The target is an OTU domain-containing protein from Rotaria magnacalcarata.

Target sequence: MIQDGNCFFRAISHQLYRDQEDHVHIRFLTIQYLIQNINDFKRFIGRDDQIVQKYINRMTTTSTCADYIAITTTALALNKNIIIHETGNTPIFIHGSDFIEHQLHVYYDVQKLNYHSIICLDDTLPFLSP

Starting minibinder: QKSREYQFVFLVPAEDGELTPAQIERVRAFLRRRIDRLRAQGFRVEDPDTDEDFDLDQVAAQLLASFNGGYATITLRAVEQ

Modelled complex:
Amino acid sequence: MIQDGNCFFRAISHQLYRDQEDHVHIRFLTIQYLIQNINDFKRFIGRDDQIVQKYINRMTTTSTCADYIAITTTALALNKNIIIHETGNTPIFIHGSDFIEHQLHVYYDVQKLNYHSIICLDDTLPFLSP
Amino acid sequence: QKSREYQFVFLVPAEDGELTPAQIERVRAFLRRRIDRLRAQGFRVEDPDTDEDFDLDQVAAQLLASFNGGYATITLRAVEQ
């Protein structure tokens, strides 16, 4: 089965709500935050207003794959840190909250180019930053 | 459209991938809740490797077989009835 472009937002929805189906809402919150804070992101997207509007329109479209800008924006919008796991690599810490325990965990499958929610089987605290 | 796969990734703390009975039951309970929700929404829930109804008794074997680098996976296939 080919994964659609919503897999990151589904993984985040599952981390937040134990349900992957709220991914449209998560994308909406991300885009609202991006628009409300657009000047902070223009250096990454481009300063040309037409380029910025094209990016927003593309990312607003359901099934558009989340890129690094969308992932970092989601962390900030939700006030949550996002830990991206990948087998064979040190997890990546995406800052969104000053409270280290506010963490959402997703797994990136490099072979399938998609994201999944992680369920921790350790009874200790969630992953902590080094 | 008529089917969707849901892959779940589990972070396994033991370096060799060994799971305690409590950890196995935690995975089973998680999957049971997910399967029950999907069935309530009108889906049949299959094992994509066998095309049969997902068998919770096989969870321990599937976690062991899929273990790689600290992570194990289980996939459910939801088929619209």

Every structure and effect described here comes from a computer model's assessment of the interface, not from measurement.

## Y6E, Q7T and A61P

In the binder's first strand, Y6 grazes target Q20 and Q7 rests on target H116, while A61, in the second helix, has no steady contact. What do Y6E, Q7T and A61P do together?

The variant is computed to be favorable and becomes the running best. T7 stays against H116 and adds a backbone hydrogen bond to it. Threonine suits strands, which may help, but no replacement can be credited individually.

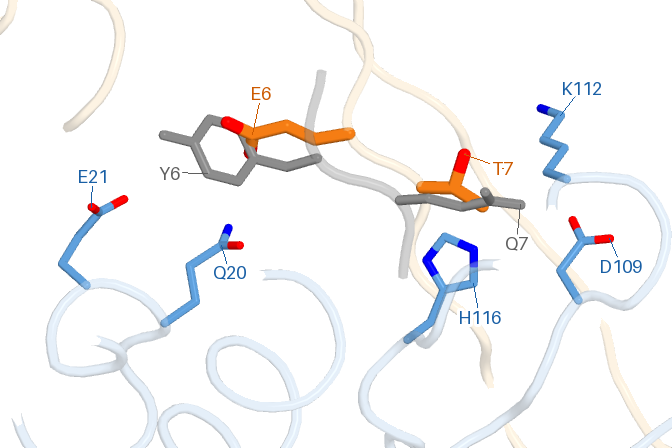
Q7T and Y6E near target Q20 and H116, with old side chains gray, new ones orange and target residues blue. Here and below, any dashes link polar atoms that lie close in one sampled model; a bond that most other predictions lack is treated as absent in the text.

## V27A

Binder V27, in the first helix, leans on target L121. What happens when V27A shrinks it?

The replacement is computed to be favorable and is carried forward. A27 hardly reaches L121, but binder L11, R26 and N68 gain contacts with target I118, D122 and T87, respectively. A smaller side chain may let its neighbors settle closer.

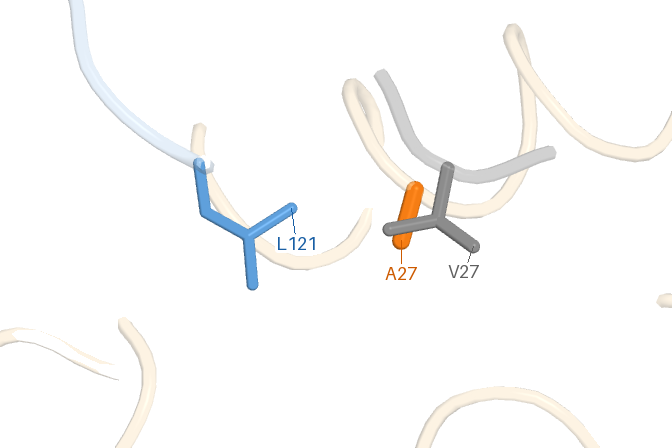
V27A beside target L121.

## R26K

Binder R26 lies against target L121 and D122, hydrogen-bonds to the L121 backbone and forms a salt bridge with D123. How does R26K compare?

It is computed to be neutral, so R26 stays. Lysine loses the salt bridge but still touches L121 and bonds to the backbone of target C120. That particular bridge appears dispensable.

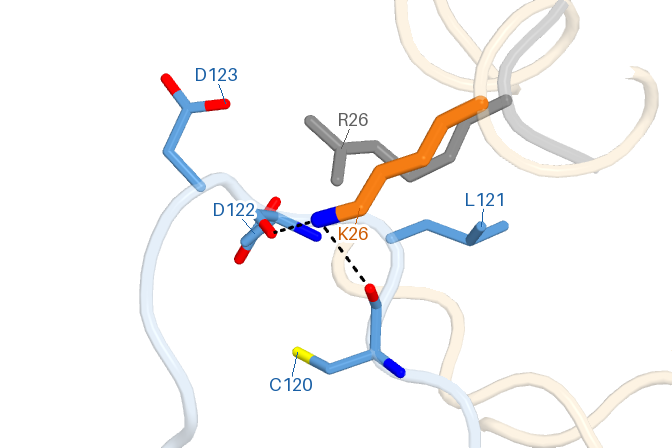
R26K with target C120, L121, D122 and D123.

## F8Y

On the first strand, binder F8 touches target I119. Does the hydroxyl added by F8Y matter?

The effect is computed to be negligible, and the running best stands. Y8 touches I119 too, and its hydroxyl finds no steady partner.

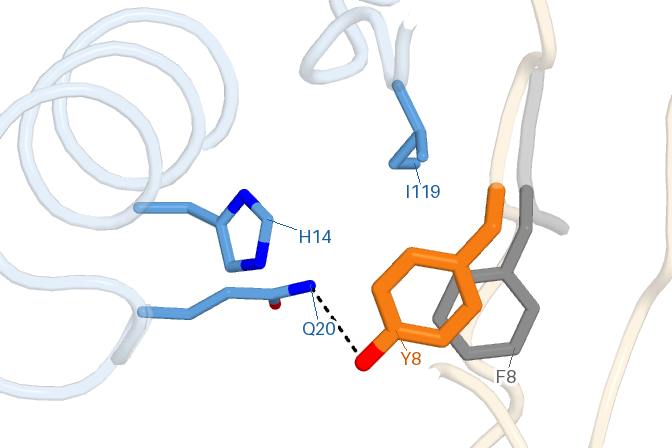
F8Y near target H14, Q20 and I119.

## F8Y, L11Y, P13M and A14E

Binder F8 touches target I119, while L11 pairs with the I119 backbone and contacts I118 and P126. In the following loop, P13 brushes target D122 and A14 has no steady partner. What comes of combining F8Y, L11Y, P13M and A14E?

This combination is computed to be favorable, and all four enter the running best. Y11 reaches target H85, I118, C120 and L125 and adds backbone pairing with L121. M13 makes a backbone hydrogen bond to D122, and Y8 turns to target H14. Broader packing and longer strand pairing plausibly help, though the individual contributions are unresolved.

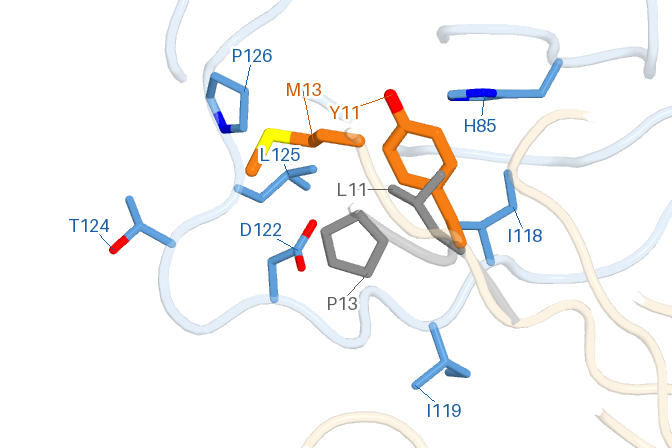
L11Y and P13M among target H85, I118, D122, L125 and P126.

## I24R

Binder I24 sits in the first helix without a steady target contact. What does a charge from I24R bring?

The variant is computed to be neutral and is set aside. R24 makes no steady contact either, probably explaining the indifference.

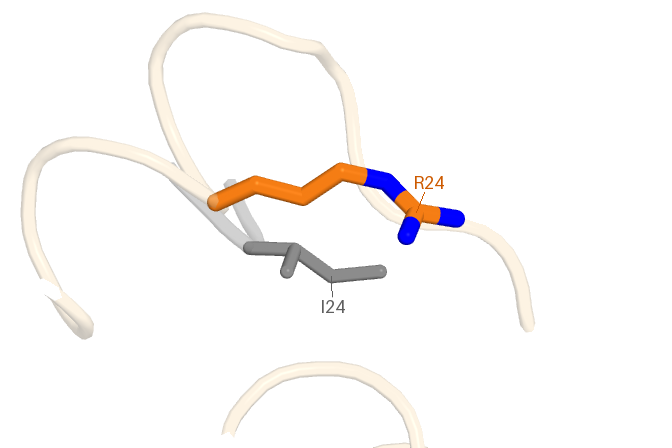
I24R, with no target residue close enough to be drawn.

## Y8N

Binder Y8 now rests on target H14. What follows when Y8N exchanges the ring for a small amide?

The exchange is computed to be favorable and joins the running best. N8 only skims target I119, while binder T7 regains a backbone bond to target H116 that had lapsed, and Y11 gains contact with target P126. A ring seems unnecessary here, and removing it may help the strand settle.

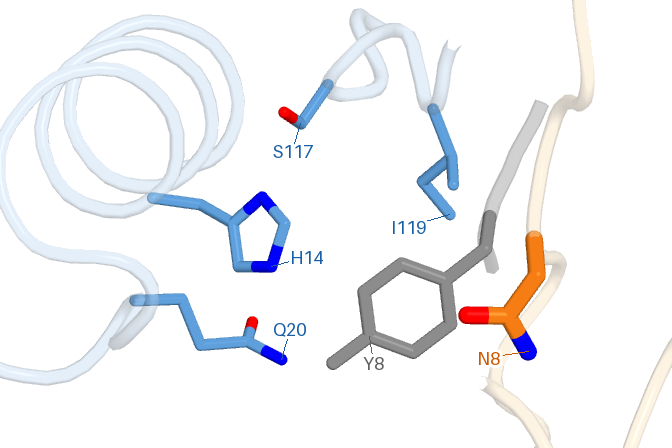
Y8N near target H14, Q20, S117 and I119.

## F10H

From the first strand, binder F10 presses on target I119 and L121. How does a different ring fare in F10H?

It is computed to be strongly unfavorable, and F10 stays. Histidine touches both residues, so contacts alone say little. Its smaller, polar ring is probably a poor match for two hydrocarbon side chains.

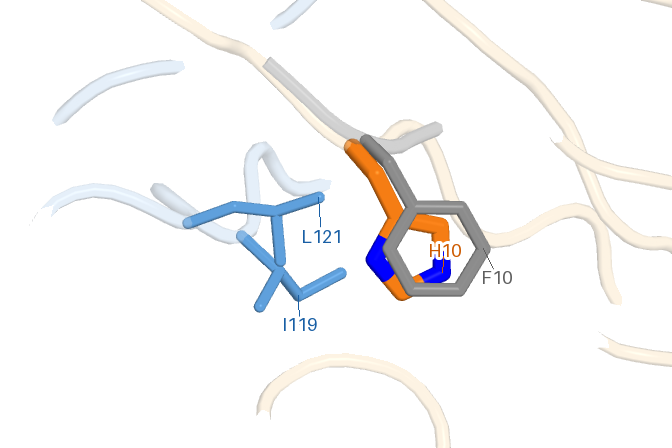
F10H against target I119 and L121.

## F10L, A27S and Y71D

Binder F10 covers target I119 and L121, and A27 also meets L121. Y71, in the third strand, hydrogen-bonds to target H85 and lies against H85, T87, Y107 and I118. What do F10L, A27S and Y71D do?

Together they are computed to be highly unfavorable and are dropped. The model cannot place the binder reliably, so new contacts are unknown. Losing two aromatic rings may be responsible, but this variant cannot apportion the damage.

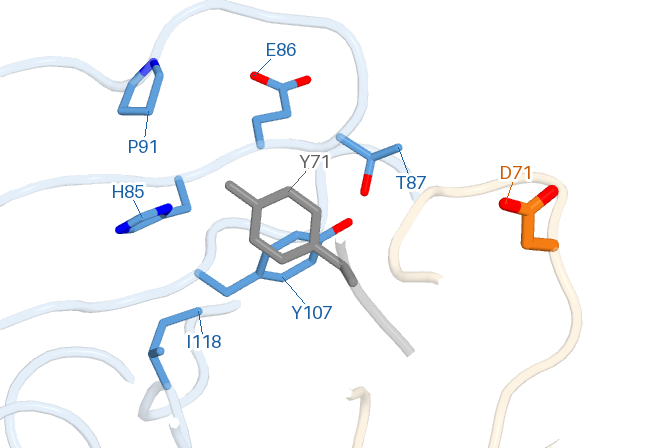
Y71D laid onto the earlier design's pose, near target H85, T87, Y107 and I118.

## Y71V

Suppose only binder Y71 changes, with its contacts to target H85, T87, Y107 and I118. What is the effect of Y71V?

A large unfavorable effect is computed, so tyrosine remains. Valine keeps only the Y107 contact. Although hydrophobic and suited to strands, it is apparently too short to span this patch, and it cannot hydrogen-bond to H85.

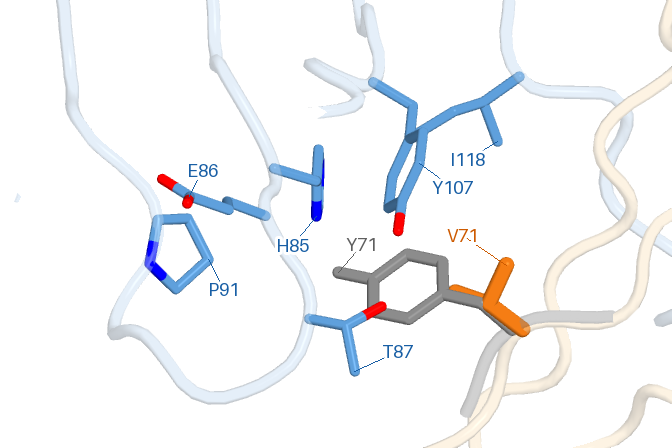
Y71V with target H85, T87, Y107 and I118.

## A27R, F30Y, R34L and Y71F

Along the binder's first helix, A27 touches target L121, F30 touches H14 and I119, and R34 grazes Q20. Binder Y71 bonds to target H85. How do A27R, F30Y, R34L and Y71F combine?

The set is computed to be strongly unfavorable and is not kept. R27 forms a salt bridge with target D122 and Y30 a hydrogen bond to H14, but the binder shifts. F71 lacks the H85 bond, and binder Y11 loses target H85 and I118. The new polar contacts apparently cannot offset the disturbance, whichever replacement causes it.

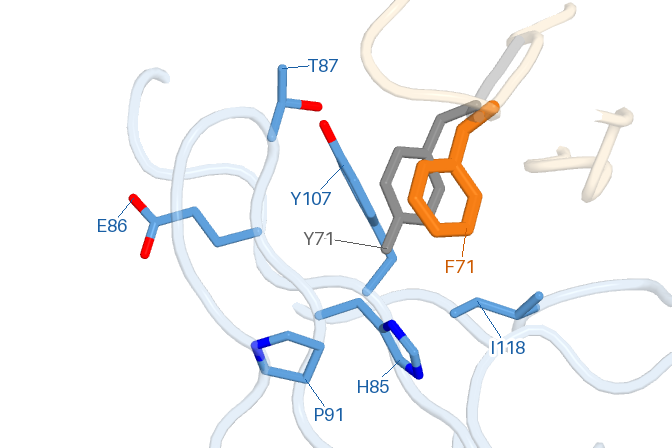
Y71F with target H85, T87, Y107 and I118.

## F10N, Q23N, R26D and R34Q

Binder F10, Q23 and R26 all touch target L121. Q23 also bonds to target D122, R26 pairs with D123, and R34 brushes Q20. What about F10N, Q23N, R26D and R34Q?

This variant is computed to be very unfavorable, leaving the running best unchanged. No dependable binding arrangement emerges. Stripping hydrophobic cover from L121 and putting a negative charge near two target aspartates are both plausible causes.

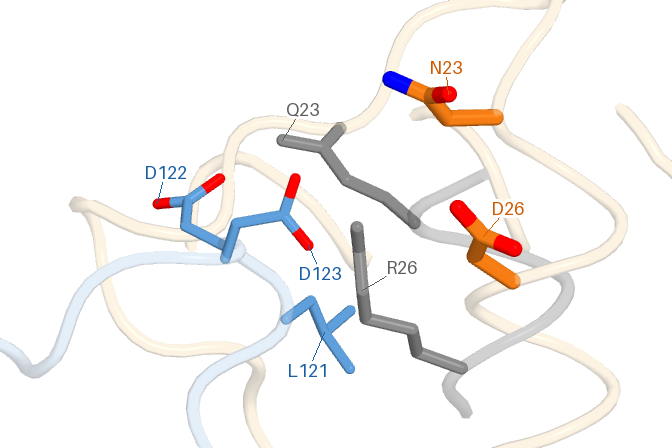
R26D and Q23N laid onto the earlier design's pose, beside target L121, D122 and D123.

## Y71N

Binder Y71 offers target H85 both a ring and a hydrogen bond. What happens with the polar amide of Y71N?

The result is computed to be sharply unfavorable, and Y71 is retained. Like valine, asparagine touches only target Y107. Hydrogen-bonding ability seems of little use without the reach to deliver it.

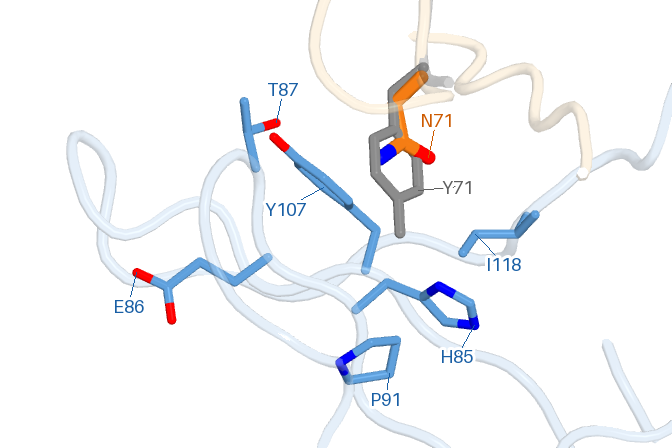
Y71N with target H85, T87, Y107 and I118.

## Y11F

Binder Y11 nestles against target H85, I118 and P126, and its backbone pairs with I119 and L121. What does removing its hydroxyl with Y11F do?

The replacement is computed to be neutral, and Y11 stays. Phenylalanine preserves all those contacts, suggesting that the hydroxyl adds little.

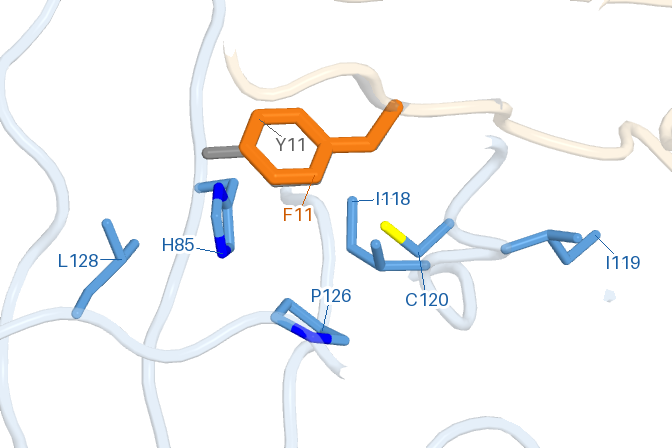
Y11F among target H85, I118, I119 and P126.

## V9F, F10Y, F30L and R34L

Binder V9 touches target Y107 and H116 and pairs with the I119 backbone. Binder F10 and F30 share target I119, and R34 skims Q20. Where do V9F, F10Y, F30L and R34L lead?

They are computed to be strongly unfavorable and are discarded. The binder's placement becomes too uncertain to read contacts. Bulkier strand residues and a smaller residue at 30 may spoil the fit around I119, but none is tested alone.

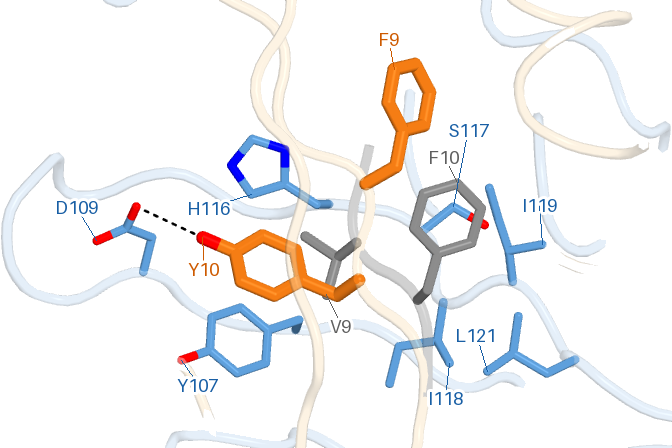
F10Y and V9F near target Y107, H116, I119 and L121.

## M13R

In its loop, binder M13 lies against target D122 and makes a backbone hydrogen bond to it. How does M13R fare near this acidic residue?

It is computed to be unfavorable, so methionine remains. Arginine keeps the backbone bond and adds one to the backbone of target T124, but loses the packing on D122 and forms no salt bridge. That lost packing may outweigh the new bond.

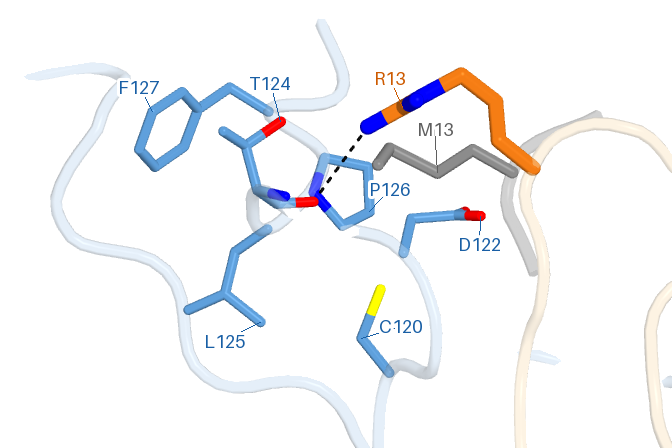
M13R near target D122, T124, L125 and P126.

## Y11N

Binder Y11 contacts target H85, I118 and P126 through its side chain, and I119 and L121 through backbone bonds. What does Y11N do?

The effect is computed to be large and unfavorable, and Y11 is kept. The backbone bonds survive, but of the packing partners only I118 remains. Since phenylalanine is tolerated, the ring's broad surface is probably what counts.

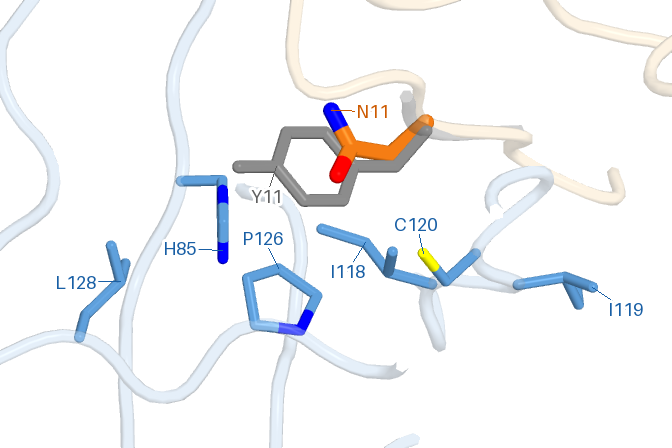
Y11N among target H85, I118, I119 and P126.

## F10S, A27L and N68Y

Binder F10 spans target I119 and L121, A27 meets L121, and N68, in a loop, grazes target T87. What results from F10S, A27L and N68Y?

The trio is computed to be highly unfavorable and is left behind. S10 and L27 touch L121, but position 10 loses I119, and Y68 finds no steady partner. Losing F10 is a likely contributor, given the histidine result, though it is not isolated here.

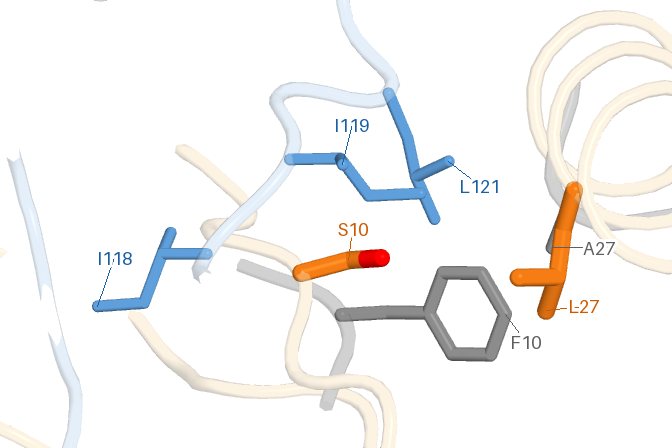
F10S and A27L beside target I118, I119 and L121.

## Y71D

Binder Y71 spans target H85, T87, Y107 and I118. What does Y71D do on its own?

It is computed to be strongly unfavorable, and the running best holds. The model finds no trustworthy placement. Aspartate is short, like valine and asparagine, and burying its charge probably adds a cost. This replacement alone could account for the earlier result with F10L and A27S.

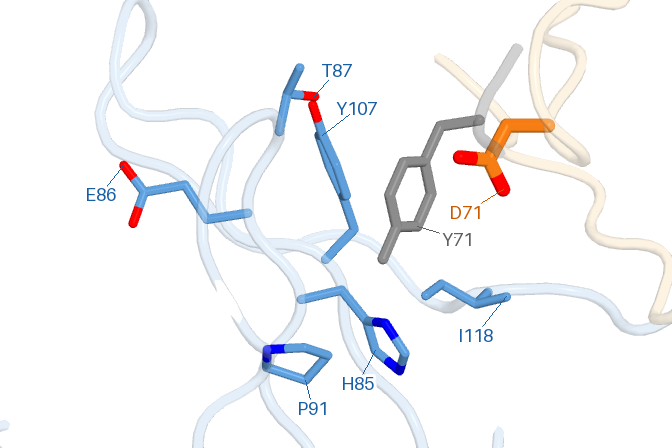
Y71D with target H85, T87, Y107 and I118.

## What this target wants

The overall best carries Y6E, Q7T, F8N, L11Y, P13M, A14E, V27A and A61P. It is computed to be far more favorable than the start, with a confidently predicted interface.

Final sequence: QKSREETNVFYVMEEDGELTPAQIERARAFLRRRIDRLRAQGFRVEDPDTDEDFDLDQVAPQLLASFNGGYATITLRAVEQ

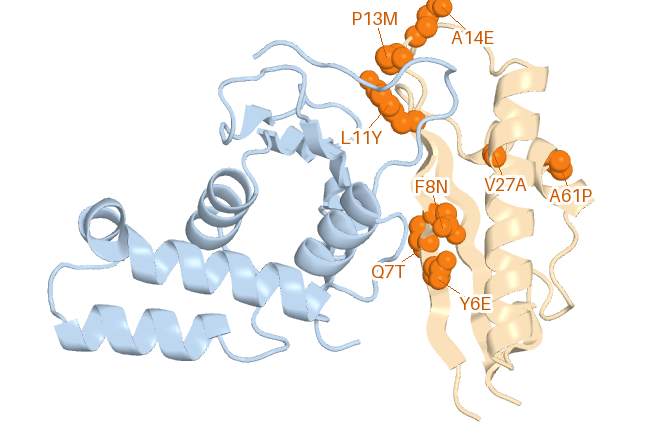
The whole final complex, target pale blue and binder pale orange, with side chains that differ from the start as orange spheres.

The predictions favor a binder strand that pairs with the backbone of target I119 and L121 through positions 9 and 11, supported by three aromatic side chains. Position 10 wants phenylalanine over target I119 and L121. Position 11 accepts tyrosine or phenylalanine against target H85, I118 and P126. Position 71 wants tyrosine, reaching across target H85, T87, Y107 and I118 and hydrogen-bonding to H85.

Around this core, the predictions prefer asparagine to a ring at binder position 8, alanine to valine at 27, and methionine to arginine at 13. Arginine and lysine serve equally at 26. Binder T7, V9, Q23 and F30 also contact the target, though their individual importance is untested.

The changes to avoid are histidine at binder position 10, asparagine at 11, and short side chains at 71. In these models, added hydrogen bonds and salt bridges do not rescue variants that give up core packing.